A phenylalanine in a loop of the target, a Caudoviricetes phospholipase, met both chains of the starting antibody Fv: VH lay against it while VL hydrogen-bonded to its backbone. All structures and binding effects described here were predicted by computation, and none was measured.

Target sequence: MPEAARKDQQDDVHSPDGTGDCCGDPTTQKTDEGSNNVFVNGFGVVREGDKMITHNSDDGGCCVPHAPVLTTFSSSVYINGKRAGRKGDMYEDHEIITGSTSVFIGG

Starting Fv: VH: EVQLVQSGPEVKKPGASIKVSCRASGYTLTDDLVTWVRQAPGQGLEWMGWIYPKTGTTNSAQKFQGRVTMTTDTSTSTAYMEVRSLRSDDTAVYYCARINYNQDSNTYLFYWGQGTLVTVSS VL: DIVMTQSPLSLPVTLGQPASISCRSSRGELHVHIEVAVNWFQQRPGQSPRRLIHNTSDRDSGVPDRFSGSGSRTDFTLKISRVEAEDVGVYYCMQENLGYYTFGQGTKVEIK

Numbering runs sequentially along each chain. Binder residues are marked VH or VL, and unmarked residues belong to the target.

That phenylalanine, Phe39, belonged to a loop segment, Val38 to Phe43, held between the VH loops and CDR-L3. Nearby, CDR-L1 followed the target's C-terminal strand and its flanks, forming backbone hydrogen bonds with Ser102, Phe104 and Gly106. Each mutant was made from, and compared with, the best design so far, called the baseline.

## Mutant 1: VH 101, VL 36 and VL 37

Judged against the starting design, changing VH Tyr101 to Arg, VL Val36 to Thr and VL Ala37 to Leu conferred improved predicted binding. In CDR-H3, the tyrosine had only grazed Thr101, whereas arginine hydrogen-bonded to Gln10 and lay against Phe43. In CDR-L1, threonine kept valine's contact with Val103, and leucine preserved the packing and backbone bond at Ser102 while reaching Phe104. VH Asn59 also gained contact with Phe39.

The added packing against aromatic residues plausibly helped, although no single change could be credited. All three were carried forward.

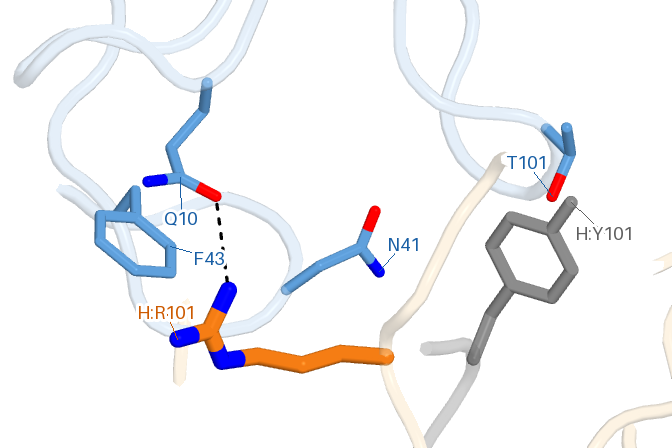
VH Tyr101 to Arg is shown with target Gln10, Phe43 and Thr101, the old side chain in gray, the new in orange and the target residues in blue. Here and below, any dashes link polar atoms that lie close in one sampled model; some don't hold up in repeat predictions, and the text doesn't count them.

## Mutant 2: VL 96

In the model, VL Glu96 to His appeared to compromise binding severely. This CDR-L3 glutamate had hydrogen-bonded to both the backbone and the side chain of Asn41, and the mutant could not be placed reliably on the target. A carboxylate can accept several hydrogen bonds at once, an arrangement that histidine probably could not reproduce.

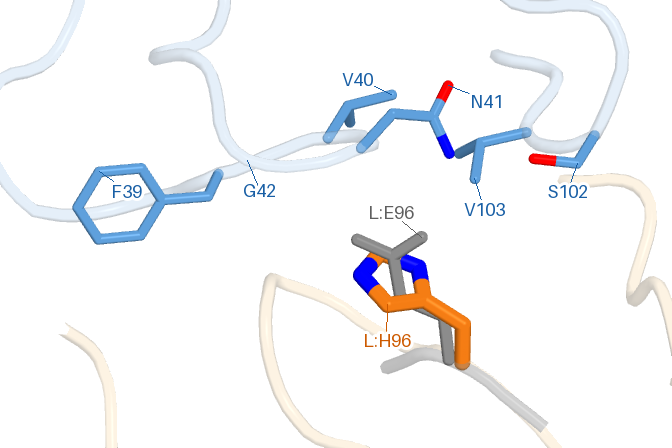
VL Glu96 to His is overlaid on the baseline pose beside target Val40 and Asn41.

## Mutant 3: VL 99

The binder bearing VL Gly99 to Phe was predicted to engage the target far less tightly than the baseline. The glycine, in CDR-L3, had paired its backbone with that of Phe39. No dependable complex emerged, suggesting that this close approach left no room for a ring or required a conformation favored by glycine.

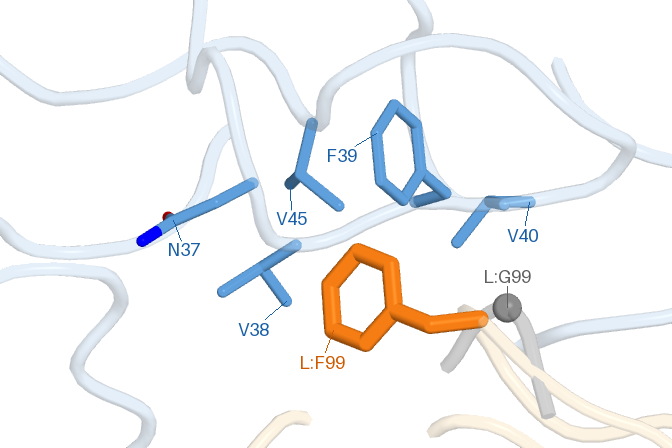
VL Gly99 to Phe is overlaid on the baseline pose near target Val38, Phe39 and Val40.

## Mutant 4: VL 96 and VL 98

Changing VL Glu96 to Ala and VL Leu98 to Gly was expected to leave a much weaker binder. The truncations removed the carboxylate that held Asn41 and the hydrophobic side chain that covered Val38. Either loss could have mattered, and the mutant's position remained uncertain.

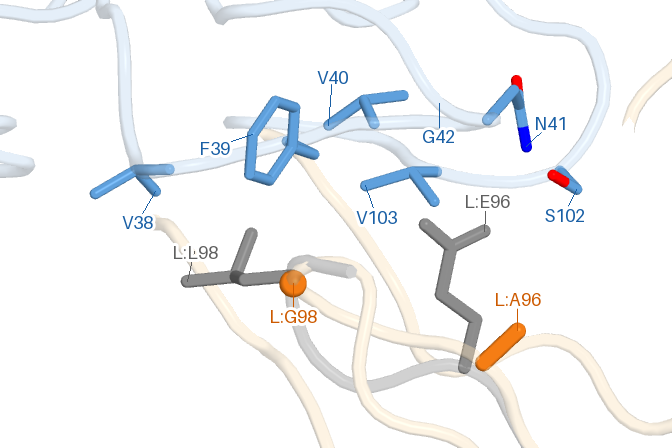
VL Glu96 to Ala and VL Leu98 to Gly are superimposed on the baseline pose with target Val38 and Asn41.

## Mutant 5: VL 35 and VL 96

Changing VL Glu35 to Phe and VL Glu96 to Leu likely made the binder much looser, by prediction. The new CDR-L1 phenylalanine kept the backbone bond to Phe104 and added packing against it. Leucine, however, lost both bonds to Asn41 and merely brushed Ser102, while VH Tyr52 lost contact with Phe43. The extra packing apparently could not repay these losses.

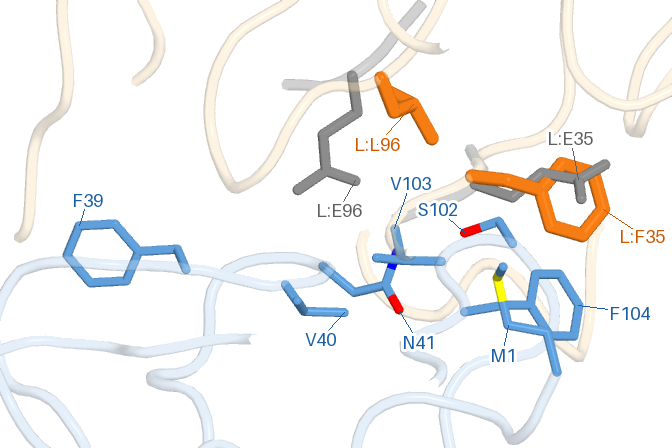
VL Glu35 to Phe and VL Glu96 to Leu appear with target Asn41, Ser102 and Phe104.

## Mutant 6: VH 33 and VL 96

Against the baseline, VH Leu33 to Trp with VL Glu96 to Pro conferred greatly diminished predicted binding. The CDR-H1 leucine had rested on Gly42, where tryptophan may have been too bulky, and proline offered no side-chain partner for Asn41. Without a trustworthy structure or separate tests, the two effects could not be disentangled.

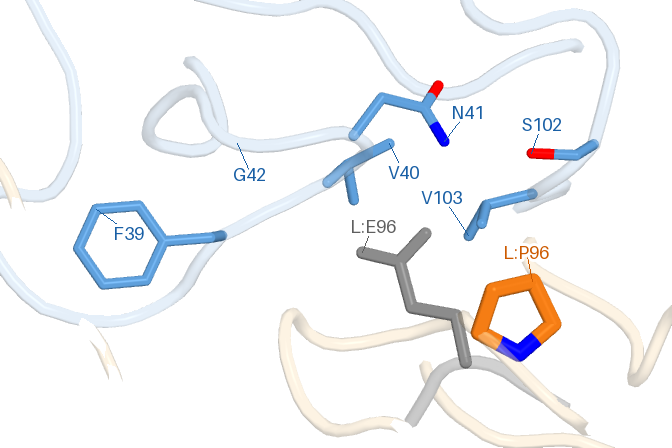
VL Glu96 to Pro is laid onto the baseline pose beside target Asn41 and Gly42.

## Mutant 7: VH 101, VL 36 and VL 99

As modelled, VH Arg101 to Tyr, VL Thr36 to Val and VL Gly99 to Ser appeared to impair binding sharply. No reliable arrangement was found. The first two changes restored starting residues, removing the arginine that met Gln10 and Phe43 and returning valine to the position facing Val103. Serine may have disturbed the backbone pairing with Phe39, but its effect was not isolated.

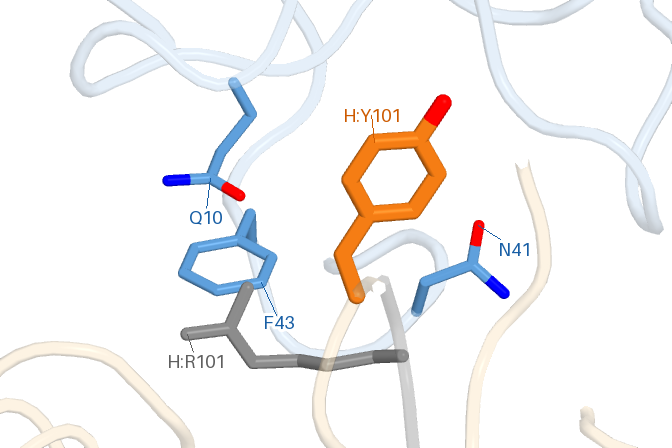
VH Arg101 to Tyr is shown with target Gln10, Asn41 and Phe43.

## Mutant 8: VL 99

The binder carrying VL Gly99 to Leu was computed to hold the target far less tightly than the baseline. Its orientation was unresolved. An aliphatic side chain had now fared as an aromatic one had, supporting the inference that pairing with Phe39 depended on glycine's small size or backbone freedom.

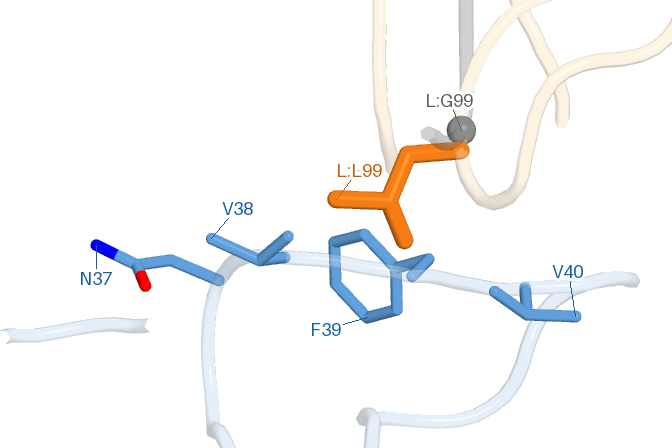
VL Gly99 to Leu is overlaid on the baseline pose near target Val38 and Phe39.

## Mutant 9: VH 101, VL 36 and VL 98

Switching VH Arg101 to Gly, VL Thr36 to Asp and VL Leu98 to Gly left a much weaker predicted binder, with no well-defined complex. The glycines removed side chains that had touched Gln10, Phe43 and Val38, while aspartate brought charge to a position facing hydrophobic Val103. Lost packing, floppier loops and the cost of burying a charge may all have contributed.

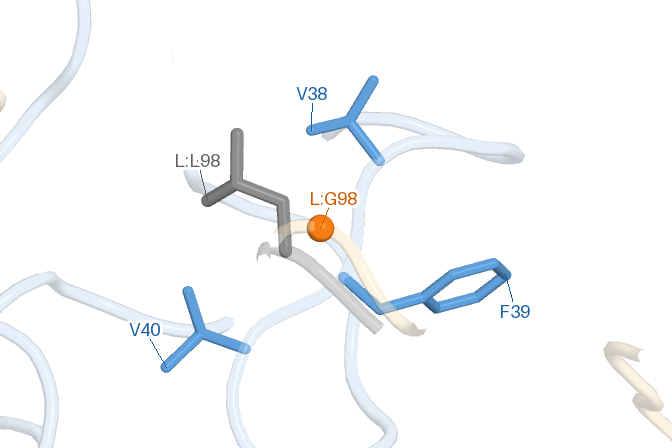
VL Leu98 to Gly is superimposed on the baseline pose with target Val38, Phe39 and Val40.

## Mutant 10: VH 108, VL 37 and VL 96

Together, VH Tyr108 to Trp, VL Leu37 to Met and VL Glu96 to Ile likely made the modelled binder far looser. The CDR-H3 tyrosine had hydrogen-bonded to Thr101, and the leucine had lain against Ser102 and Phe104. The new contacts could not be established, but losing the glutamate's bonds to Asn41 was a plausible cause, given the earlier mutants.

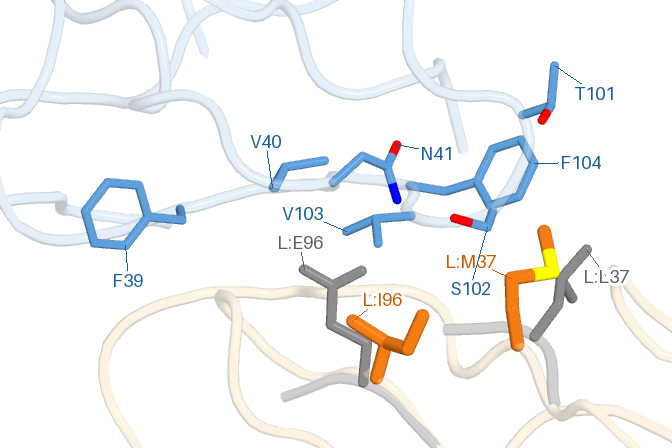
VL Glu96 to Ile and VL Leu37 to Met are laid onto the baseline pose with target Asn41, Ser102 and Phe104.

## Mutant 11: VL 98

Judged against the baseline, VL Leu98 to Phe conferred improved predicted binding. Leucine had touched only Val38, whereas phenylalanine also reached Val40, Val45 and Ile105. The broader ring seemed to cover a hydrophobic patch, spanning loop and strand, that leucine had only partly used. The change entered the baseline.

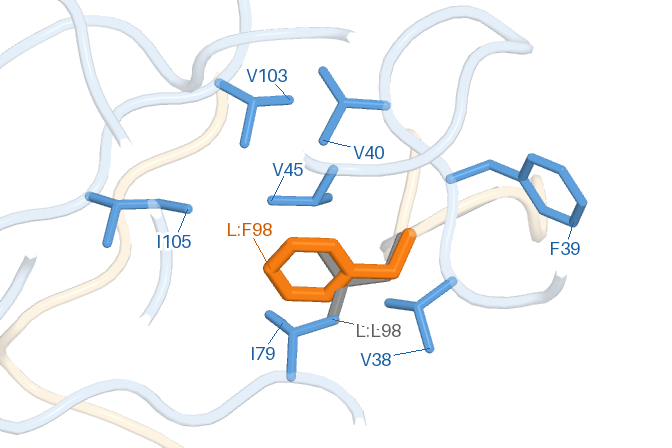
VL Leu98 to Phe is shown among target Val38, Val40, Val45 and Ile105.

## Mutant 12: VH 52, VL 55 and VL 99

In the prediction, VH Tyr52 to Arg, VL Asn55 to Gly and VL Gly99 to Tyr appeared to compromise binding severely. The original residues had, respectively, packed against Phe43 from CDR-H2, hydrogen-bonded to Thr101 from CDR-L2 and paired with Phe39. No credible complex resulted. Earlier single changes made the large side chain at VL 99 the leading suspect.

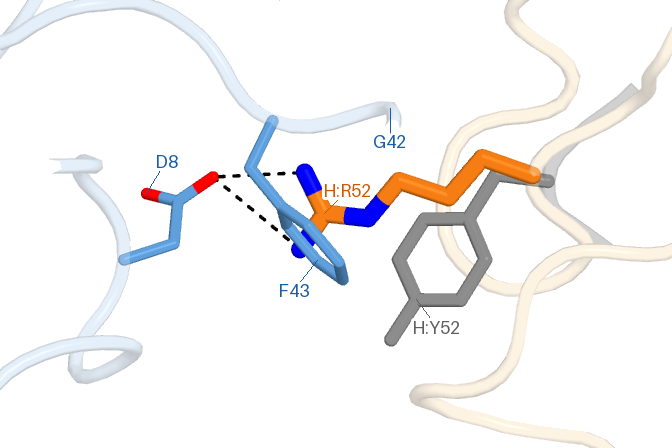
VH Tyr52 to Arg appears with target Asp8, Gly42 and Phe43.

## Mutant 13: VH 50, VL 33 and VL 55

The binder bearing VH Trp50 to Arg, VL His33 to Met and VL Asn55 to Ile was predicted to engage the target much less tightly. The CDR-H2 tryptophan had covered Phe39 and Gly42, the CDR-L1 histidine had met Gly106 and Gly107, and the asparagine had bonded to Thr101. Losing the broad indole surface may have been costly, but the mutant's geometry was too uncertain to tell.

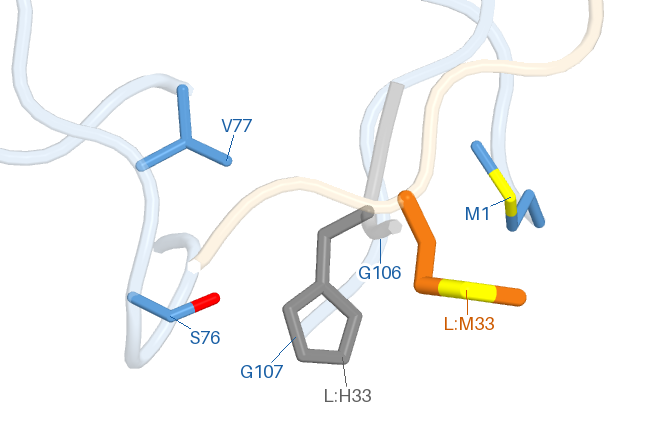
VL His33 to Met is shown with target Ser76, Gly106 and Gly107.

## Mutant 14: VL 96

Changing VL Glu96 to His, now alongside VL Phe98, was again expected to leave a far weaker binder. The glutamate had touched Val40 as well as bonding twice to Asn41, and histidine once more gave no settled placement. Better hydrophobic packing nearby apparently did not make this polar contact dispensable.

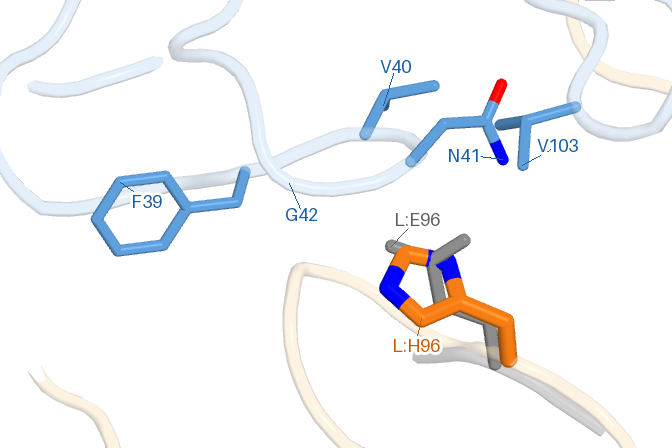
VL Glu96 to His is overlaid on the baseline pose with target Val40, Asn41 and Val103.

## Mutant 15: VH 52 and VL 33

Relative to the baseline, VH Tyr52 to Arg with VL His33 to Asn likely made a tighter binder, as modelled. Arginine maintained the packing against Phe43. Asparagine kept the backbone bond and packing at Gly106, gave up Gly107 and gained a hydrogen bond to Ser76.

That new bond, well suited to a small amide, may explain the gain, though neither change was tested alone. The result also suggested that VH Arg52 had not been the main problem in mutant 12. Both changes were kept.

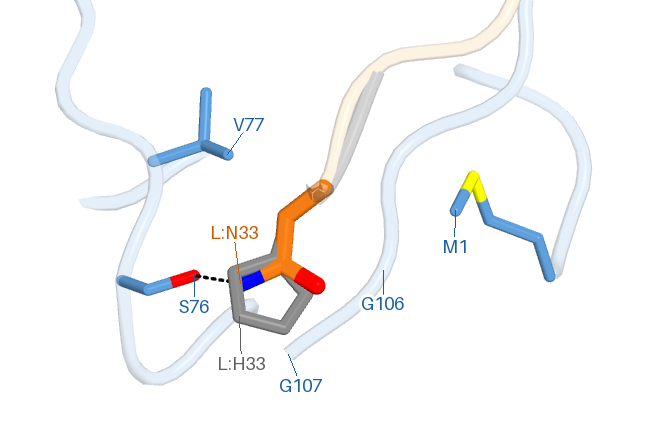
VL His33 to Asn appears beside target Ser76, Gly106 and Gly107.

## Mutant 16: VH 59

Compared with the baseline, VH Asn59 to Tyr conferred diminished predicted binding. Both residues lay against Phe39 from CDR-H2, and the mutant even added contacts between VH Arg101 and Phe43 and between VL Glu35 and Met1. The contacts did not explain the decline, and asparagine was retained.

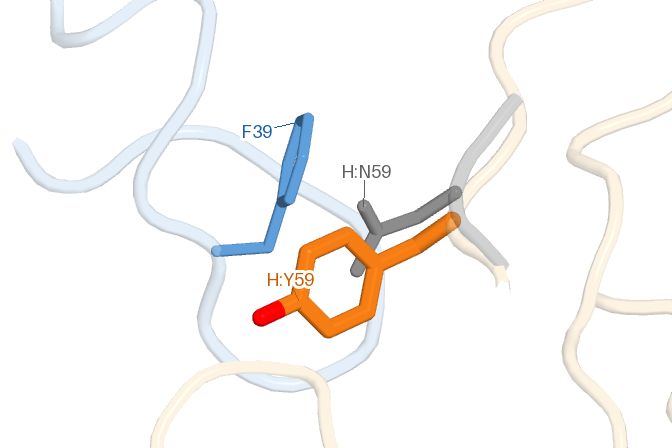
VH Asn59 to Tyr is shown against target Phe39.

## Mutant 17: VH 33

In the model, VH Leu33 to Met appeared roughly neutral for binding. Leucine had rested on Gly42, whereas methionine only skimmed Asn41 and Gly42. VH Arg52 gained contact with Gly42, perhaps compensating. The baseline kept leucine.

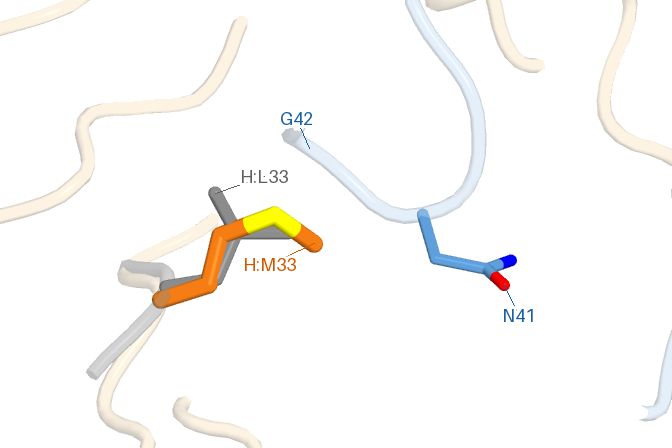
VH Leu33 to Met is shown with target Asn41 and Gly42.

## The final design and the target's preferences

Mutant 15 was the best design overall and was predicted to bind far better than the start, with a confidently modelled interface. It carried VH Arg52, VH Arg101, VL Asn33, VL Thr36, VL Leu37 and VL Phe98.

Final Fv: VH: EVQLVQSGPEVKKPGASIKVSCRASGYTLTDDLVTWVRQAPGQGLEWMGWIRPKTGTTNSAQKFQGRVTMTTDTSTSTAYMEVRSLRSDDTAVYYCARINRNQDSNTYLFYWGQGTLVTVSS VL: DIVMTQSPLSLPVTLGQPASISCRSSRGELHVNIETLVNWFQQRPGQSPRRLIHNTSDRDSGVPDRFSGSGSRTDFTLKISRVEAEDVGVYYCMQENFGYYTFGQGTKVEIK

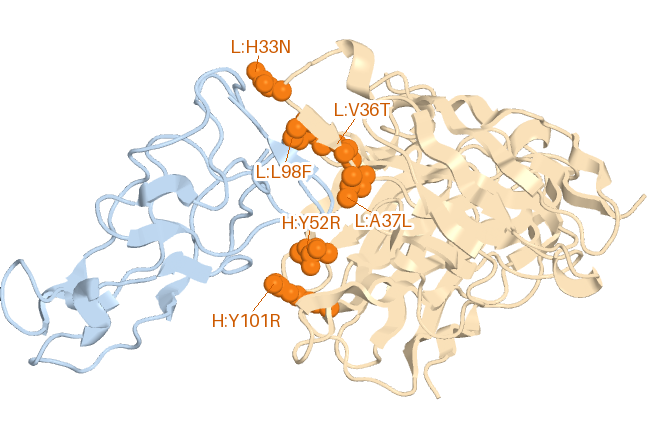
The final complex is shown with the target in pale blue, the binder in pale orange and the side chains that differ from the start as orange spheres.

The predictions favored three kinds of side chain close together in CDR-L3: glutamate at VL 96 to accept hydrogen bonds from Asn41, a hydrophobic ring at VL 98 to cover Val38, Val40 and Val45, and glycine at VL 99 to pair with the Phe39 backbone. In CDR-L1, they favored keeping the backbone bonds to Ser102, Phe104 and Gly106, with VL Leu37 reaching Phe104 and VL Asn33 reaching Ser76, although both arrived with other changes.

On the VH side, the favored design kept VH Trp50 and VH Asn59 against Phe39. Either tyrosine or arginine at VH 52 could cover Phe43, and either leucine or methionine served at VH 33. The value of VH Arg101 was less certain, since it ended without its Gln10 bond and near the like charge of Arg6.

The predictions argued against tyrosine at VH 59 and, from combined changes only, against glycine at VL 98. Above all, they disfavored replacing VL Glu96 or VL Gly99, since every mutant that did so fared far worse than its baseline.